Tuning a minibinder against a peptide ABC transporter substrate-binding protein

The target is a peptide ABC transporter substrate-binding protein from Cyanobacteriota.

Target sequence: MTQTQLFVSTEIDEIPTSRTSQPNPVPAEPDRQPVPILVIGSQKGIDKIVSALYLRRFAAVQEWSQILPAPTIGKLMRSLIRYVSLD

Starting binder: SEYEKELRAYENGGAYLRSELEKIENSPLANSKEAQRKIAEIKALFVEFQANEDELAILIAKLKSPEDEKRIEAQIMKVFIPLVKIPILIQMIQ

Computed backbone of the complex, before any changes:
Amino acid sequence: MTQTQLFVSTEIDEIPTSRTSQPNPVPAEPDRQPVPILVIGSQKGIDKIVSALYLRRFAAVQEWSQILPAPTIGKLMRSLIRYVSLD
Amino acid sequence: SEYEKELRAYENGGAYLRSELEKIENSPLANSKEAQRKIAEIKALFVEFQANEDELAILIAKLKSPEDEKRIEAQIMKVFIPLVKIPILIQMIQ
């Protein structure tokens, strides 16, 4: 059972069968969502933003992707994922 | 041209990302079903990326007018979109 209820999300459900309820000792964090962060600009501008975020303890430099092109001619990009909890 | 430089940047970015996928495929990270699903999604995005990159190269080679530049710029966006998604998916495996 369980589950109950419940669960419950935004839909209403019920009952009985059977024993598919197996405990899962480490479920994925189901309410954590991946949120991509893109920094787009010149090489120097991107480096300054990444450094500033490092100094604020937001992200280590190696968490960012390698420099990649952006769709604006002459602009570059780095990306990072943050997993966030939805309460 | 600036467009040719941009195309080369996308080619280099794609090559880098293909090598990163290869490292994942040769590692224990590739063993879970979730990782296998993301790898399949990444491979589909590489197919899309390559097709869009090939079309971009054709448009650049035929550039003659400002109207052609608008088509090139629209095609650059089509190349860019899978290039954004691939590193995100790679990071989610790691």

All structures and binding outcomes here come from computation, not from experiment.

Trial 1 applies E34S+F80W+I88L to the starting binder. In its third helix, F80 rests against target P69, A70, P71 and M77, and I88 against target P36 and I81; E34, in the second helix, has no steady contact. The trio is predicted to boost binding greatly and becomes the baseline. W80 keeps the old partners, adds target L38 and hydrogen-bonds to the target P69 backbone. L88 adds target I12, and binder I76 gains target I73. Tryptophan's larger ring and NH donor plausibly suit this patch, though no swap can be credited alone.

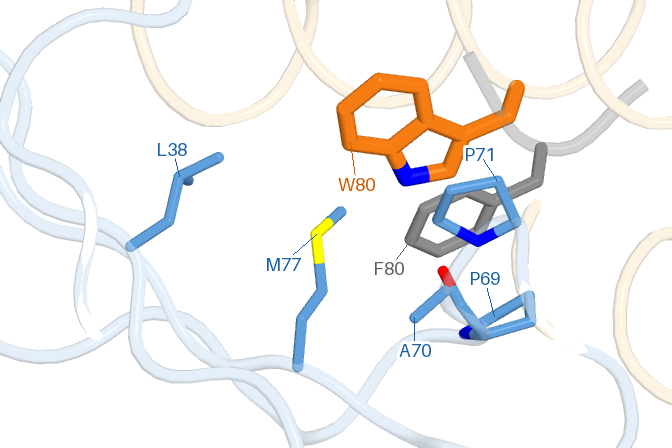
F80W beside target L38, P69, A70, P71 and M77, with the old side chain gray, the new one orange and target residues blue. These views use one predicted model apiece and draw its polar contacts as dashes; the description keeps to bonds found in a majority of the models.

Trial 2 makes Q91E in the third helix, where the glutamine touches target L80 and I81 and hydrogen-bonds to the latter's backbone. This is expected to hurt. E91 retains only its packing against target I81, perhaps because glutamate cannot donate a hydrogen bond as an amide can.

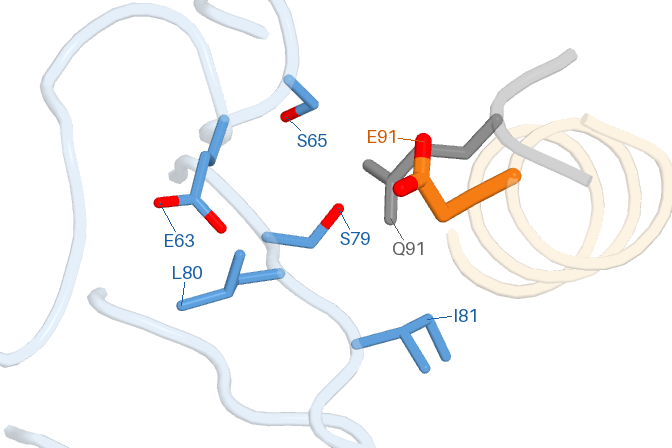
Q91E near target S79, L80 and I81.

In trial 3, L88V shortens the leucine that meets target I12, P36 and I81. Binding is predicted to diminish sharply. V88 reaches only target I81; binder I76 and Q91 each lose a partner, although M92 gains target Y83. Valine seems too short to span this hydrophobic surface.

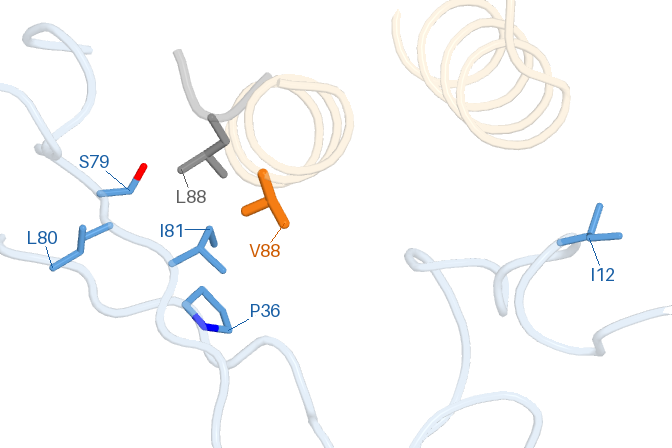
L88V with target I12, P36 and I81.

Trial 4 tries Y10V+I76F. Y10, in the first helix, lies against target P69 and hydrogen-bonds to the target A70 backbone, while I76, in the third, touches target P71 and I73. The pair is expected to hurt badly. No reliable bound arrangement emerges, so the cause is uncertain, but valine's side chain cannot supply tyrosine's hydrogen bond.

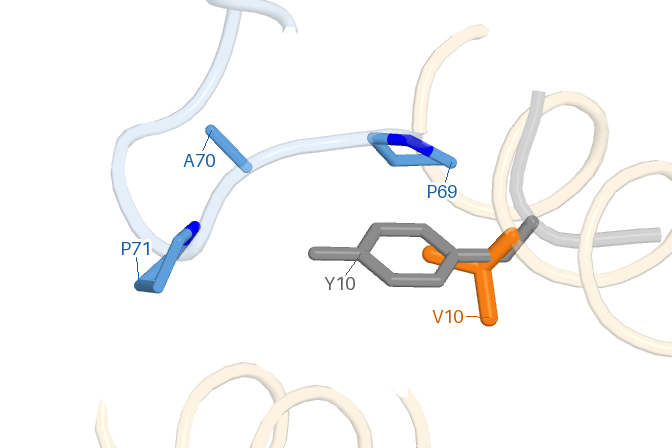
Y10V beside target P69, A70 and P71.

Trial 5 alters the first helix with E6H+Y16F. E6 touches target I73 and hydrogen-bonds to the target G74 backbone; Y16 leans on target Q66. Together they are predicted to diminish binding greatly. Both keep their packing partners, but H6 bonds to the target A70 backbone instead, and binder I76 loses target I73. The fit around this target loop may have shifted unfavorably.

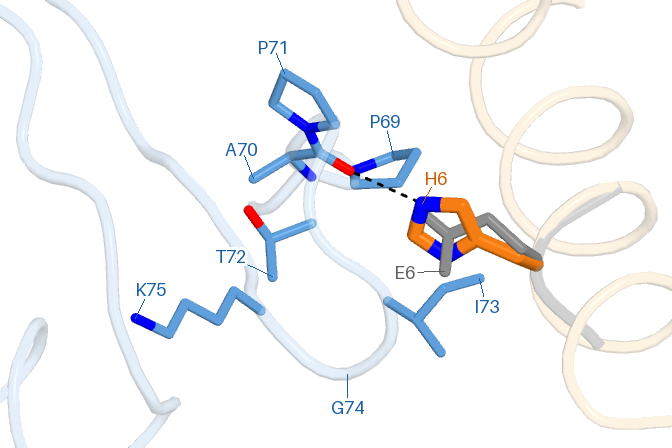
E6H near target A70, I73 and G74, with the old binder overlaid on the new pose.

Trial 6, I76F+M92Y, puts rings where I76 meets target P71 and I73 and where M92, late in the third helix, meets target P34 and I81. The prediction is for much diminished binding. F76 only grazes target P71, and Y92 trades both partners for target Y83. Rigid rings may fit these sites less well than aliphatic chains, though either swap could be responsible.

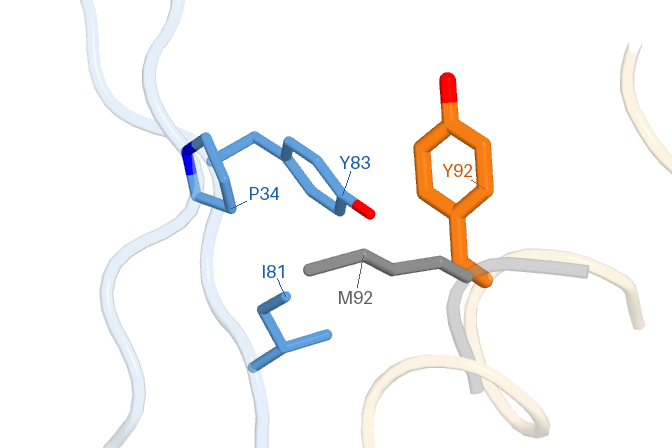
M92Y with target P34, I81 and Y83.

Trial 7 combines W80M+L83Y+M92V. W80 covers target L38, A70, P71 and M77 and bonds to the backbone of target P69, a residue L83 also touches; M92 meets target P34 and I81. This is expected to hurt severely. The binder sits differently: M80 keeps only target L38, V92 has no stable partner, and binder Y83 takes over the backbone bond while touching target L68 and M77. That bond alone apparently cannot make up for the lost packing.

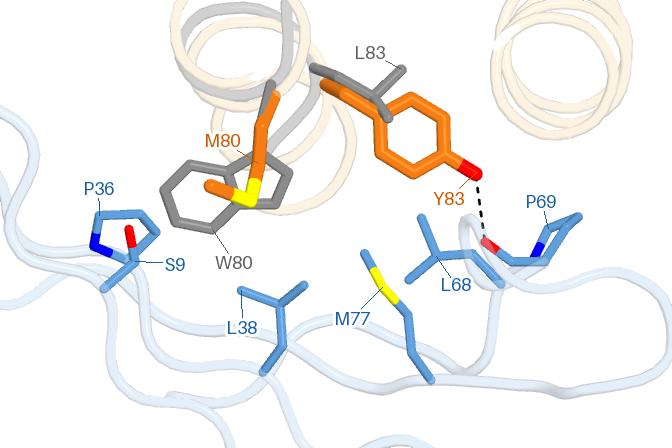
W80M+L83Y near target L38, L68, P69 and M77, with the old binder overlaid on the new pose.

Trial 8 is L17F+I76R+M92H. L17, in the first helix, contacts target L68, while I76 contacts target P71 and I73, and M92 target P34 and I81. Binding is predicted to diminish steeply. The modelled complex is too uncertain to read, although arginine and histidine are plausibly too polar for these hydrophobic partners.

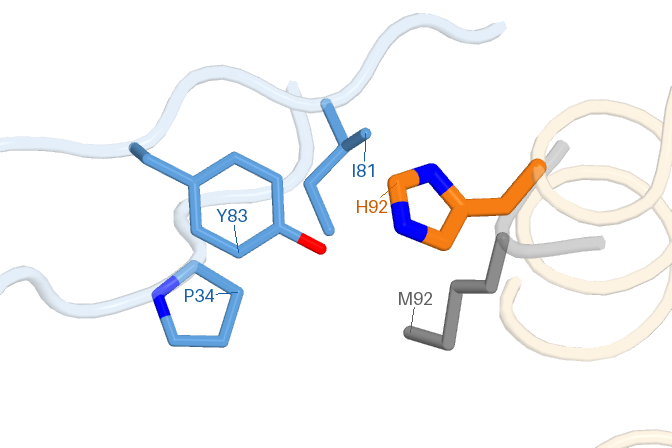
M92H beside target P34, I81 and Y83.

Trial 9, L17F+I76M+V84A, revisits L17 at target L68 and I76 at target P71 and I73, and trims V84, which touches target L38 and M77. The set is expected to hurt greatly. Without a dependable pose, contacts cannot explain why; a gap left by alanine is one possibility.

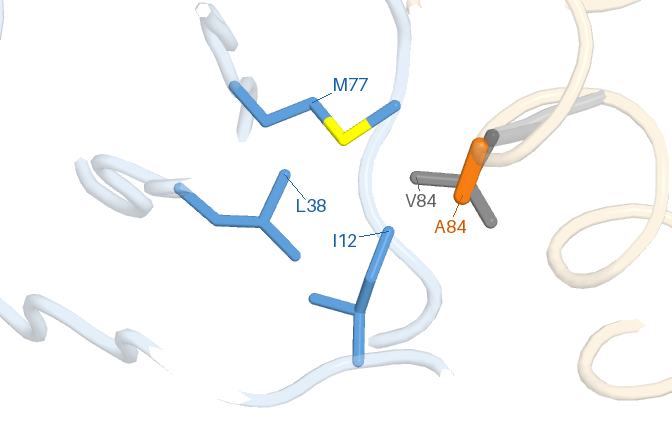
V84A near target L38 and M77, with the variant overlaid on the earlier pose.

Trial 10 introduces G13A+N52E. G13, in the first helix, just brushes target L68, and N52, in the second, has no lasting contact. The pair is predicted to boost binding and becomes the baseline. A13 now rests on target P69, while E52 stays off the interface; binder L17 loses target L68, and Q91 loses target L80. Alanine's methyl may fill a small gap and steady the helix, but its effect is not isolated.

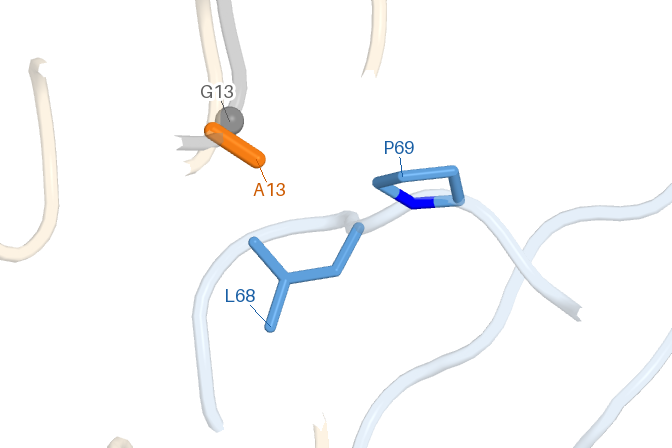
G13A with target L68 and P69.

In trial 11, A13I enlarges that alanine against target P69. The swap is expected to hurt badly. No trustworthy pose results; a likely reading is that a space suited to a methyl cannot take a branched isoleucine.

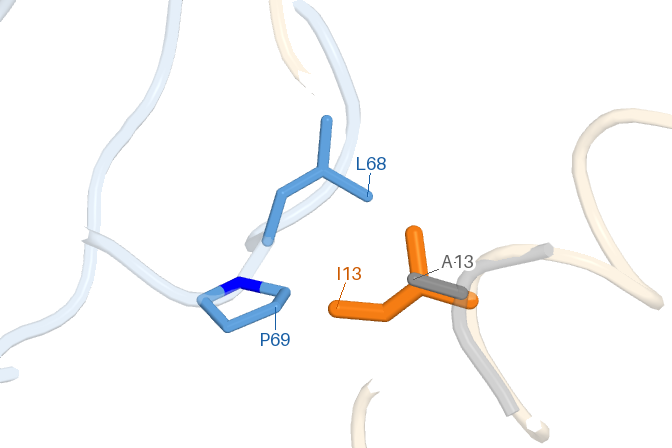
A13I near target L68 and P69, with the variant overlaid on the earlier pose.

Trial 12 makes L83D+P87R+L88T along the third helix. L83 touches target P69, P87 target L68, and L88 target P36 and I81. These swaps are predicted to diminish binding greatly. The binder cannot be placed with confidence, possibly because charged and polar groups now face a hydrophobic surface.

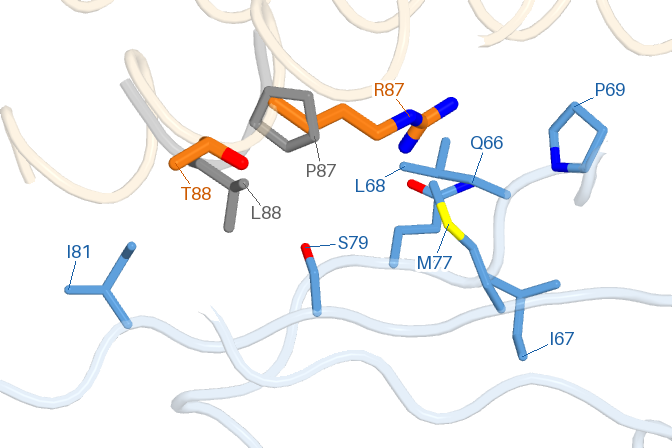
P87R+L88T near target L68, S79 and I81, with the variant overlaid on the earlier pose.

Trial 13, P87N, replaces only the proline lying against target L68. It is expected to help and is carried into the baseline. N87 keeps that contact and hydrogen-bonds to target S79. Binder Q91 now also touches and bonds to target S79, giving up its bond to the target I81 backbone, while V84 loses target L38. The polar network probably contributes, and removing a proline may also relax the helix.

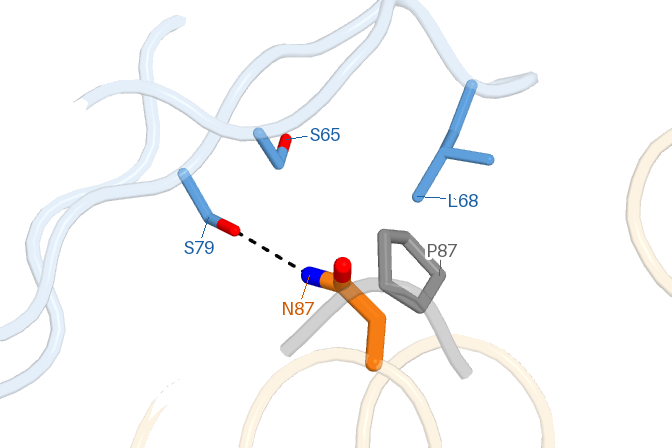
P87N beside target S65, L68 and S79.

Trial 14 tests E6R+V84F, where E6 touches target I73 and V84 target M77. Binding is predicted to diminish sharply. Yet both contacts persist, R6 bonds to the backbone of target A70 and T72, and F84 adds target L38. These gains do not explain the outcome; charge reversal or crowding might.

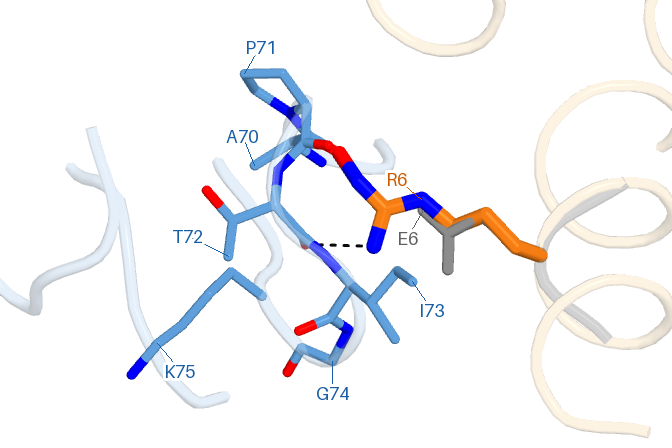
E6R near target A70, T72 and I73, with the old binder overlaid on the new pose.

In trial 15, V84I adds one carbon to the valine facing target M77. Predicted binding is essentially unchanged, so the baseline keeps valine. I84 also reaches target L38, suggesting room for modest growth but little reward.

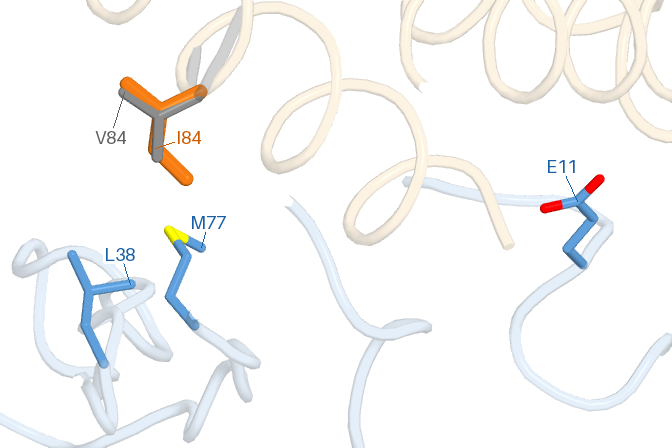
V84I with target L38 and M77.

Trial 16 is A13M+E73A+M92V. A13 rests on target P69, binder E73 in the third helix skims target I73, and M92 meets target P34 and I81. The combination is expected to hurt greatly. M13 spreads across target Q66, L68 and P69, A73 has no steady contact, and V92 loses target P34. Bulk at position 13 or shorter reach at 92 could be the cause.

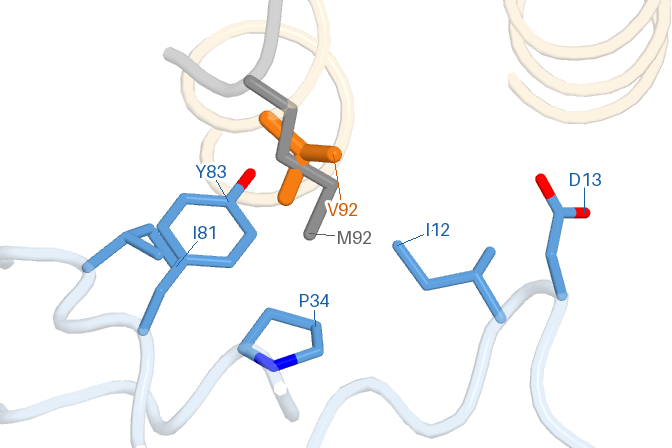
M92V beside target P34, I81 and Y83.

The best design is the baseline from trial 13, carrying G13A+E34S+N52E+F80W+P87N+I88L. Its interface is confidently modelled, and these swaps together are predicted to boost binding greatly over the start.

Final binder: SEYEKELRAYENAGAYLRSELEKIENSPLANSKSAQRKIAEIKALFVEFQAEEDELAILIAKLKSPEDEKRIEAQIMKVWIPLVKINLLIQMIQ

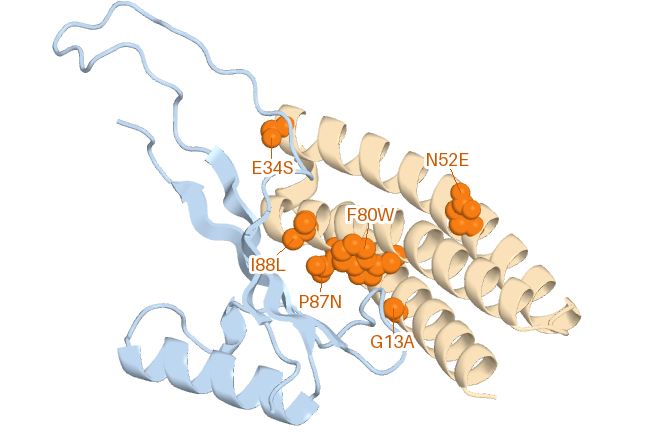
The final complex, with the target pale blue, the binder pale orange and side chains that differ from the start as orange spheres.

The predictions favor a binder that covers the target's loop from L68 to I73 with closely fitted, mostly hydrophobic side chains. Binder W80 and Y10 combine aromatic packing with hydrogen bonds to the target backbone, supported by a small alanine at 13 and aliphatic residues at 76 and 83. Against the target's strands, they favor valine or isoleucine at binder position 84, leucine's reach at 88, methionine at 92, and neutral amides at 87 and 91 to pair with target S79.

Single swaps argue against isoleucine at 13, valine at 88 and glutamate at 91. Less directly, combined swaps caution against rings at 76, 84 or 92, charges facing hydrophobic patches, and replacing binder E6, Y10 or W80. Extra contacts alone do not ensure stronger predicted binding.